Nanobody variants against a stress-response A/B barrel domain-containing protein

The target, a stress-response A/B barrel domain-containing protein from Legionellaceae: MINHVVVLKFKLNLAESDINSALNQLGNLQEIIPSIKNFSCGSNCSPEQLNKGFTHAFVMTFDDLKGRDLYLEHPEHKRIATEVLVPMLENGLESVVVIDYQSK

The starting nanobody, numbered sequentially along its chain: QVQLQESGGGLVQAGGSLRLSCAASGRTFWIVTMGWFRQAPGTEREFVAAIKPYDGSTYYADSVKGRFTISIDKAKNTVYLQMNSLKPEDTAVYYCAASLGNDIREKVDYWGQGTQVTVSS

Folding the sequences together gives this model.
Amino acid sequence: MINHVVVLKFKLNLAESDINSALNQLGNLQEIIPSIKNFSCGSNCSPEQLNKGFTHAFVMTFDDLKGRDLYLEHPEHKRIATEVLVPMLENGLESVVVIDYQSK
Amino acid sequence: QVQLQESGGGLVQAGGSLRLSCAASGRTFWIVTMGWFRQAPGTEREFVAAIKPYDGSTYYADSVKGRFTISIDKAKNTVYLQMNSLKPEDTAVYYCAASLGNDIREKVDYWGQGTQVTVSS
């Protein structure tokens, strides 16, 4: 199982409902990209103050690397990422951290 | 990975014009800012102009404002620098640059190999 973990720094002046709406557009890709097996997202609730200004995260899961690649290259993922998410980020892709890992 | 390929450099008389092109290939859809820097012999590389492919917004170094225009063809992933009213001081190697962030002056993630522009008096 592949875990696609994305941590994001949204602009400070955005309403939480707008951020949630944008992240839900990614989650809705499960309806058209069958390789997405699970999606979760939320705002940082860690008390440790180690978030480095990053405000939200999401996780997608896939059975394998092929399923992950189908998502990454999918036109609707690319459209949502560039037209919805990136404009809401503090500094473009410098406001995104991505880690993909295989579950042990 | 992103590759940047410049073209359009050459020799031109003062007061003349040149148009530089920069074709981007590879994993280009994450590029947030593209632009141009230049380096004359014995100097540091300096910012010239940038454009955000996403919304078309542009910004320029003071030394080229009103003379140079940056533009993009998003379908071709190609950025252009139209250089008008060229001066001998514009003589440099011009580098295409791309950044994953909003301000390319803070960080350049990808560089081209450069194209020579020579402006004779």

All structures and changes in binding described here are predicted by computation, not measured.

1. What happens when the starting nanobody takes leucine in place of Tyr54, in CDR2, and histidine in place of Asn102, in CDR3? The variant comes out behind in the prediction. Neither design can be placed reliably on the target, so there are no dependable contacts to explain the difference. The starting design remains the running best.

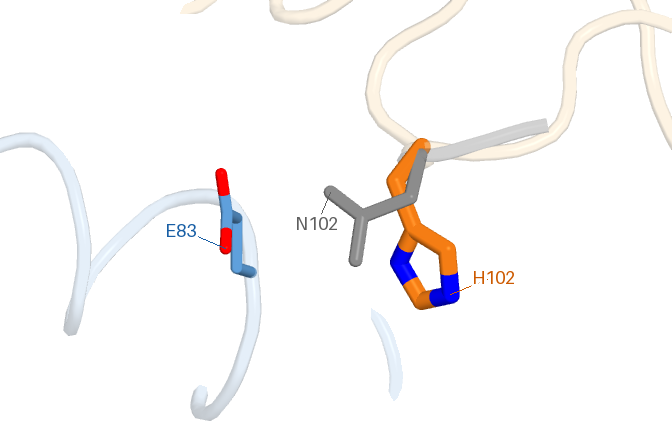
Histidine in place of Asn102 near the target's Glu83, with the old binder laid onto the new pose; the old side chain is gray, the new one orange and the target blue. Throughout, dashed lines are the polar contacts of just the one model drawn; the text goes by what most predictions agree on, which may be fewer bonds.

2. How does tryptophan in place of Phe29, in CDR1, compare? It is predicted to improve binding. The nanobody now has a well-defined position, with Trp29 resting against Lys78 and Thr82 in a helical part of the target. The larger indole ring probably covers the hydrocarbon portions of these side chains better than a phenyl ring can. This variant becomes the running best.

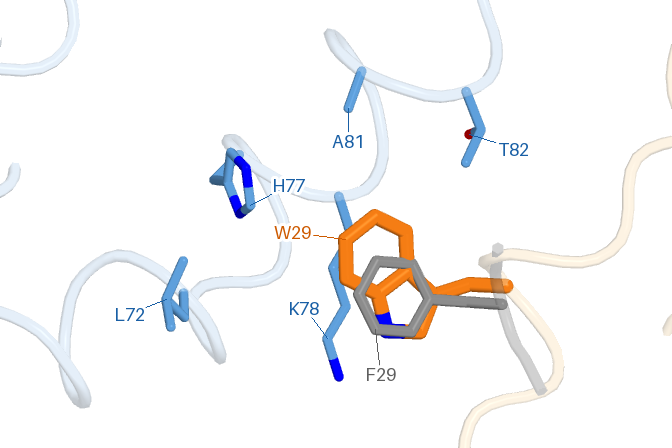
Tryptophan in place of Phe29, with the target's Leu72, His77, Lys78, Ala81 and Thr82.

3. What does tryptophan in place of Leu100, in CDR3, do? The modelled interaction gets weaker. Leu100 lies against the target's Leu93, and their backbones share a hydrogen bond, whereas the variant has no reliable placement. A bulky, rigid ring may make it hard for the two backbones to approach each other. Leu100 stays.

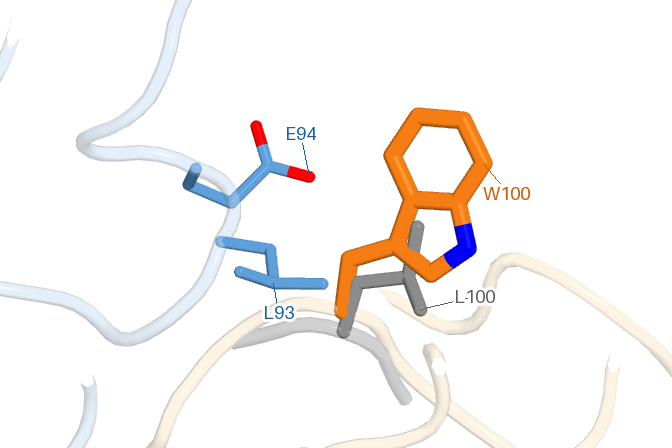
Tryptophan in place of Leu100, beside the target's Leu93 and Glu94.

4. What is the effect of asparagine in place of Gly101, the next residue of CDR3? This variant is predicted to bind far worse. Gly101 only grazes the target's Asn91 and Glu94, yet with asparagine the arrangement of the complex becomes uncertain. There may be little room here, or the loop may need a very small residue to hold its shape. The mutation is dropped.

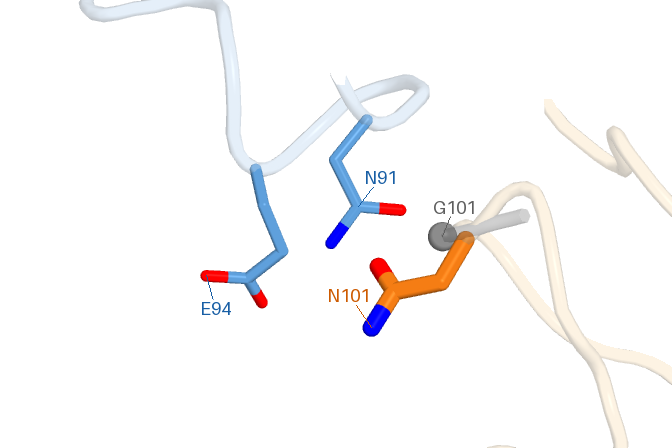
Asparagine in place of Gly101, near the target's Asn91 and Glu94.

5. How does the nanobody fare with histidine in place of Val32, in CDR1, and phenylalanine in place of Leu100? It comes out far behind in the prediction, and neither mutation is kept. In the running best, Val32 sits against the target's Gly92 and Leu100 against the adjoining Leu93, while the variant finds no settled position. Rings may fit this stretch less well than aliphatic side chains, although the two effects cannot be separated.

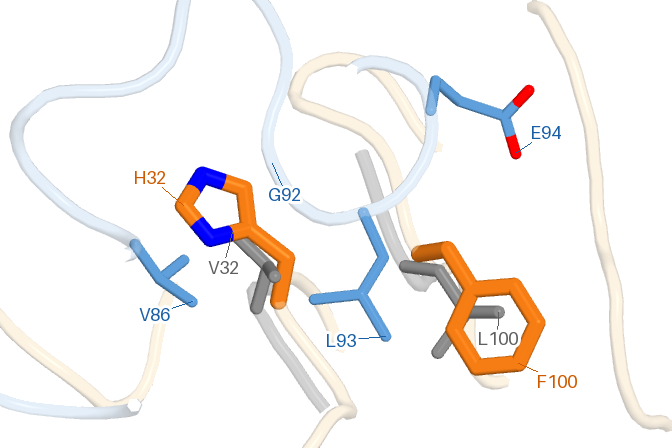
Histidine in place of Val32 and phenylalanine in place of Leu100, with the target's Val86, Gly92, Leu93 and Glu94.

6. What about isoleucine in place of Leu100? Predicted binding is about the same. Ile100 preserves the backbone hydrogen bond and packing with the target's Leu93 and also meets its Glu94. Elsewhere, Val32 gains contact with the target's Val86, while Trp29 loses contact with its Thr82. The two isomers appear to do much the same job, and the running best keeps leucine.

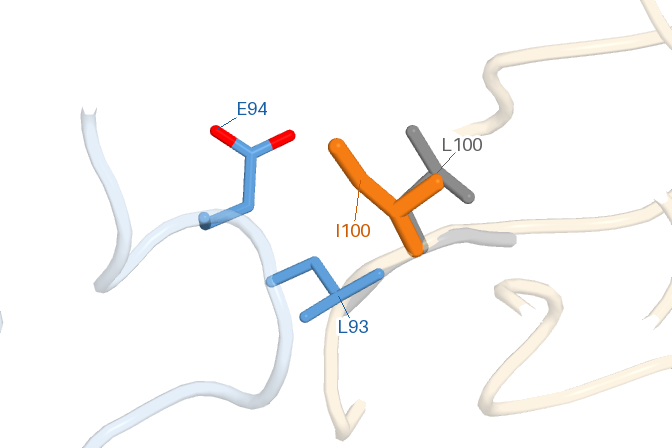
Isoleucine in place of Leu100, beside the target's Leu93 and Glu94.

7. What follows from aspartate in place of Trp29? The modelled interaction gets much weaker. Tryptophan lies against the target's Lys78 and Thr82, and with aspartate the nanobody cannot be positioned with confidence. Although a carboxylate could in principle pair with lysine, this patch seems to favor a broad ring over a short, charged side chain. Trp29 is retained.

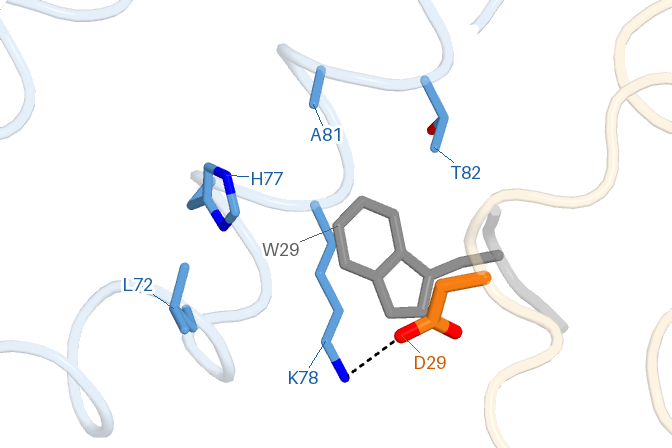
Aspartate in place of Trp29, with the target's Leu72, His77, Lys78, Ala81 and Thr82.

8. How do valine in place of Thr33, in CDR1, and arginine in place of Lys107, in CDR3, perform together? They are predicted to impair binding severely, and both are discarded. Thr33 has no consistent contact with the target, while Lys107 forms a salt bridge with the target's Glu94. The variant's placement is uncertain even though the positive charge is preserved. Arginine's different shape or an effect of valine on CDR1 could be responsible.

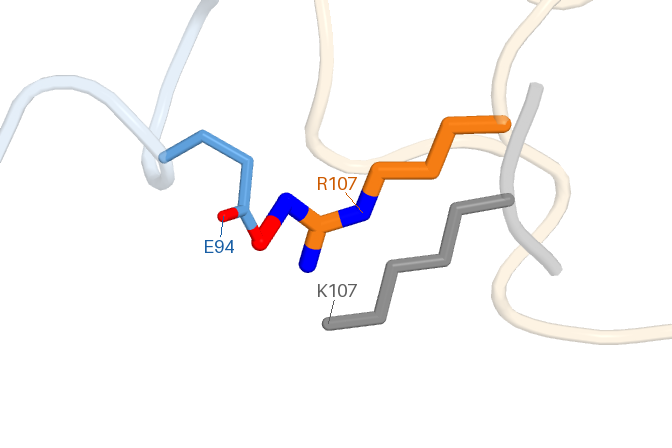
Arginine in place of Lys107, near the target's Glu94.

9. What results from histidine in place of both Tyr54 and Asn102? The variant is predicted to bind much worse, so the running best stands. Tyr54 leans on the target's Pro87. Asn102 hydrogen-bonds to the backbone of the target's Glu90 and Gly92, and holds its Asn91 through packing and a hydrogen bond from the nanobody's backbone. The variant has no dependable pose. Histidine may not reproduce the amide's bonding geometry, but the loss of tyrosine could also matter.

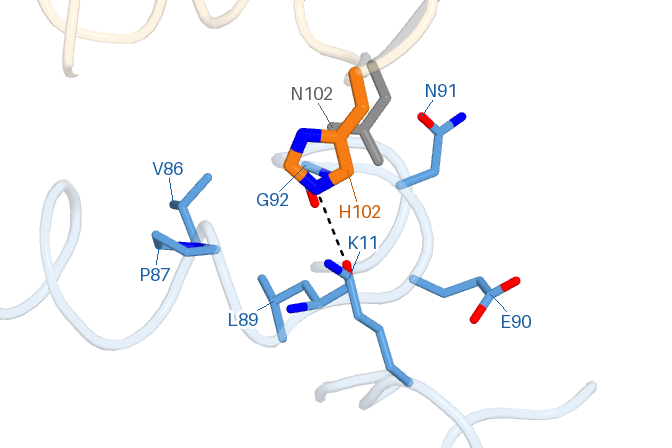
Histidine in place of Asn102, among target residues including Glu90, Asn91 and Gly92.

10. Where does asparagine in place of Lys107 leave the design? It comes out far behind in the prediction. A short, neutral amide cannot replace lysine's salt bridge with the target's Glu94, and the complex is no longer well defined. Since this mutation is made alone, it suggests that lysine's reach and charge matter here. Lys107 stays.

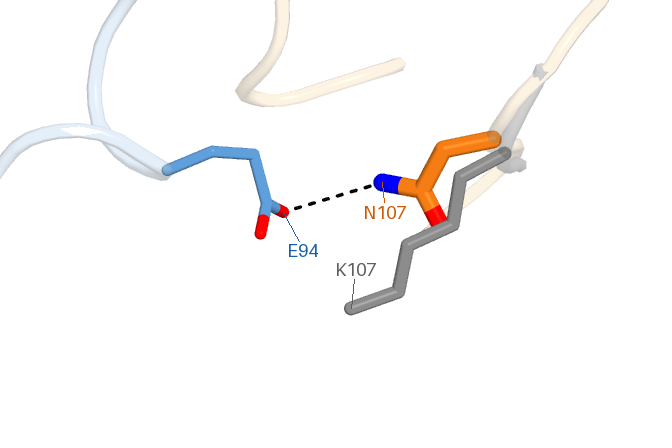
Asparagine in place of Lys107, near the target's Glu94.

11. What does leucine in place of Trp30, in CDR1, do? The modelled interaction gets stronger. Both side chains rest against the target's Leu93. With leucine, Val32 also reaches the target's Val86, although Asn102 gives up its hydrogen bond to the target's Gly92. The smaller hydrophobic residue may let CDR1 settle more comfortably on this surface. Leu30 joins the running best.

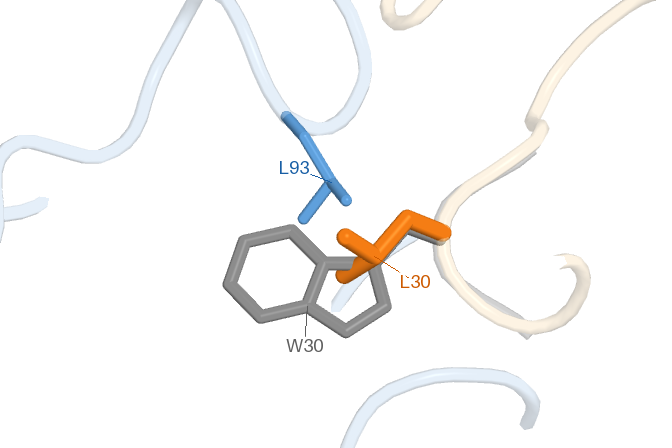
Leucine in place of Trp30, beside the target's Leu93.

12. What happens with arginine in place of Leu100 and aspartate in place of Glu106, both in CDR3? The pair is predicted to improve binding and is carried forward. Arg100 keeps the backbone hydrogen bond with the target's Leu93 and trades packing there for a salt bridge with its Glu94. Glu106 only brushes the target's Asn91, and Asp106 has no lasting contact. Meanwhile, Trp29 picks up the target's Glu73, and Asn102 regains its bond to the target's Gly92. The salt bridge, made by a long, flexible side chain, is a plausible cause, but neither mutation is tested alone.

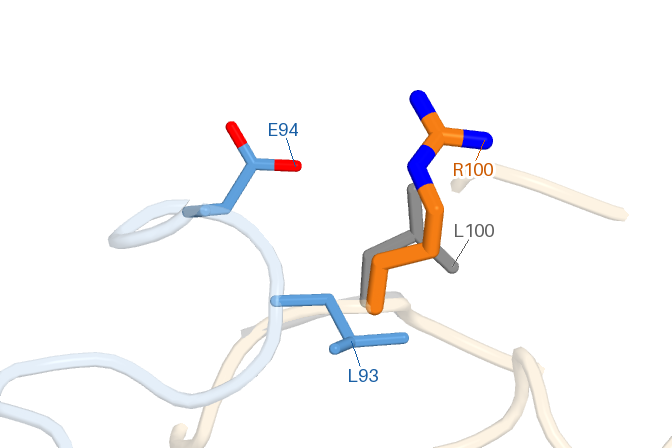
Arginine in place of Leu100, beside the target's Leu93 and Glu94.

13. How does a variant with arginine in place of Lys52, in CDR2, and alanine in place of Gly101 compare? It comes out ahead in the prediction and becomes the running best. Neither residue at position 52 steadily touches the target, and alanine, like glycine, only skims the target's Asn91 and Glu94. However, Arg100 now lies against the target's Leu93, and Lys107 against its Glu94. A subtle adjustment of CDR3 may explain the gain, and either mutation could contribute.

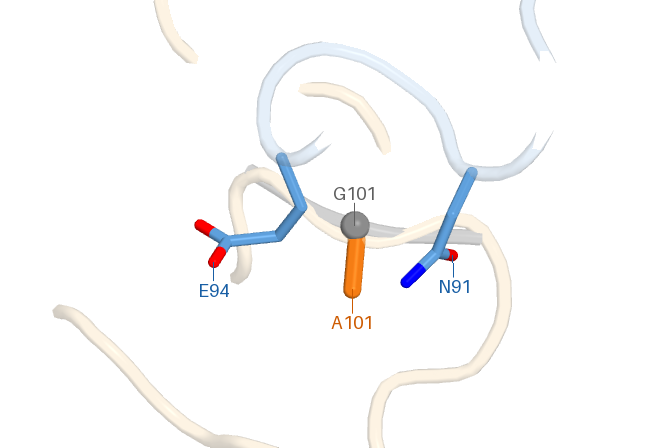
Alanine in place of Gly101, near the target's Asn91 and Glu94.

14. What is the effect of alanine in place of Val32? The nanobody is predicted to bind far worse. Valine nestles against the target's Val86, Gly92 and Leu93, which alanine scarcely reaches, and Leu30 also loses its contact with that leucine. Removing valine's branches probably leaves this hydrophobic patch underfilled. Val32 is retained.

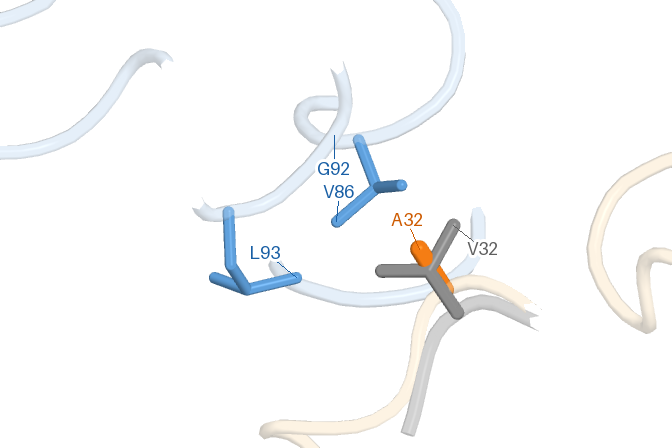
Alanine in place of Val32, with the target's Val86, Gly92 and Leu93.

15. What about phenylalanine in place of Asp103, in CDR3? The modelled interaction gets much weaker, and the mutation is dropped. Both residues make only glancing contact with the target's Asn91, so the contacts do not explain the result.

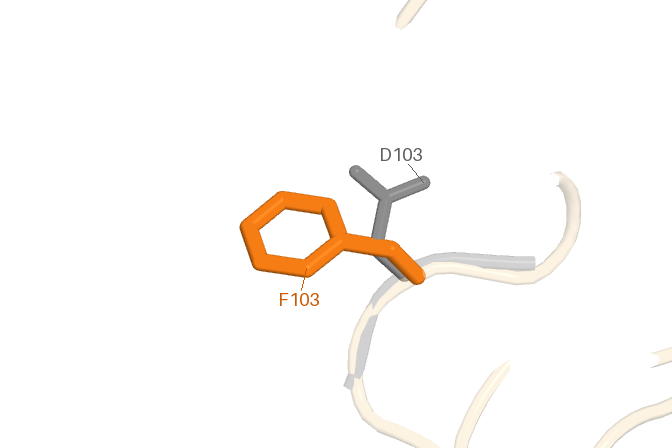
Phenylalanine in place of Asp103, with no target residue close enough to be drawn.

16. How does lysine in place of Val32 fare? It is predicted to impair binding greatly. Valine fits against the target's Val86, Gly92 and Leu93, whereas the lysine variant has no trustworthy placement. A long, charged side chain is probably hard to bury against this largely nonpolar surface. The running best is unchanged.

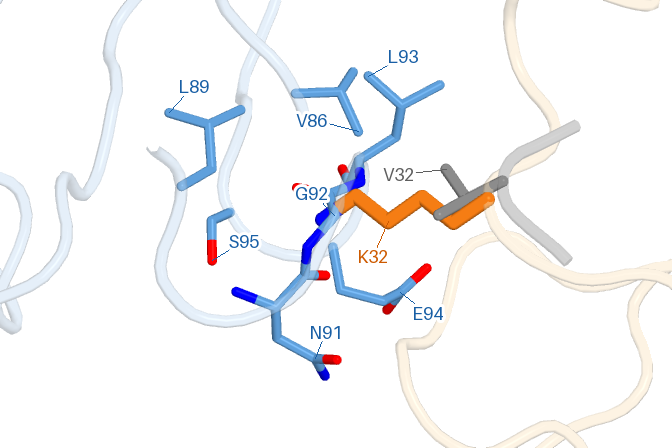
Lysine in place of Val32, with the variant laid onto the earlier design's pose near target residues including Val86, Gly92 and Leu93.

17. What does leucine in place of Tyr54 do on its own? The variant comes out behind in the prediction. Tyrosine covers the target's Val86 and Pro87, while leucine keeps the proline contact but meets the target's Glu83 instead of Val86. Exchanging a nonpolar partner for a charged one may suit leucine poorly, and aromatic rings often stack well on proline. Tyr54 stays.

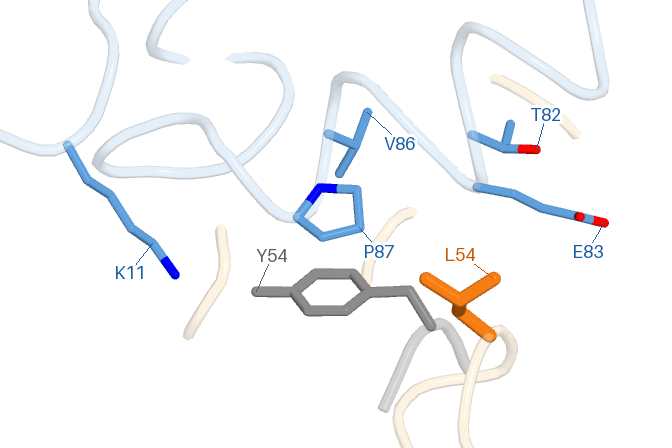
Leucine in place of Tyr54, with the target's Lys11, Thr82, Glu83, Val86 and Pro87.

The best design overall carries Trp29, Leu30, Arg52, Arg100, Ala101 and Asp106. It is predicted to bind far better than the starting nanobody, and its interface is modelled with confidence.

Its sequence: QVQLQESGGGLVQAGGSLRLSCAASGRTWLIVTMGWFRQAPGTEREFVAAIRPYDGSTYYADSVKGRFTISIDKAKNTVYLQMNSLKPEDTAVYYCAASRANDIRDKVDYWGQGTQVTVSS

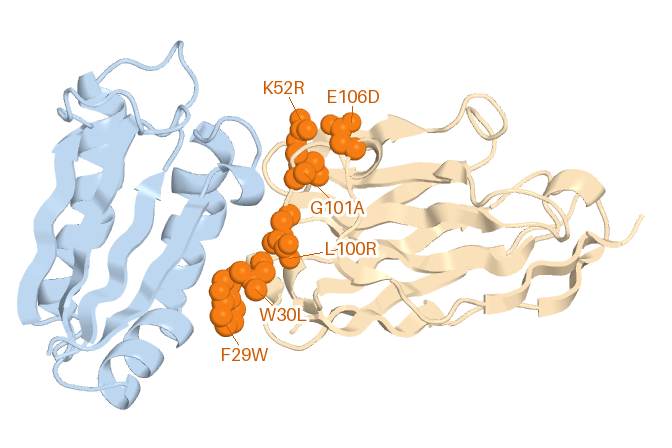
The whole final complex, with the target in pale blue, the nanobody in pale orange and the side chains that differ from the start as orange spheres.

Against this target, the predictions favor hydrophobic side chains sized to their sites. These are a broad tryptophan ring at position 29 against the target's Glu73 and Lys78, leucine at 30 against its Leu93, a compact valine at 32 against its Val86, Gly92 and Leu93, and tyrosine at 54 over its Val86 and Pro87.

In CDR3, they favor Asn102 hydrogen-bonding to the target's loop from Glu90 to Gly92, a backbone hydrogen bond from position 100 to its Leu93, and the positive charges of Arg100 and Lys107 at its Glu94. The nanobody's Asp109 also lies near that glutamate, a possible repulsion that no variant tests. The predictions argue against alanine or lysine at 32, aspartate at 29, leucine at 54, a bulky ring at 100 and phenylalanine at 103, and they favor keeping position 101 very small and lysine at 107.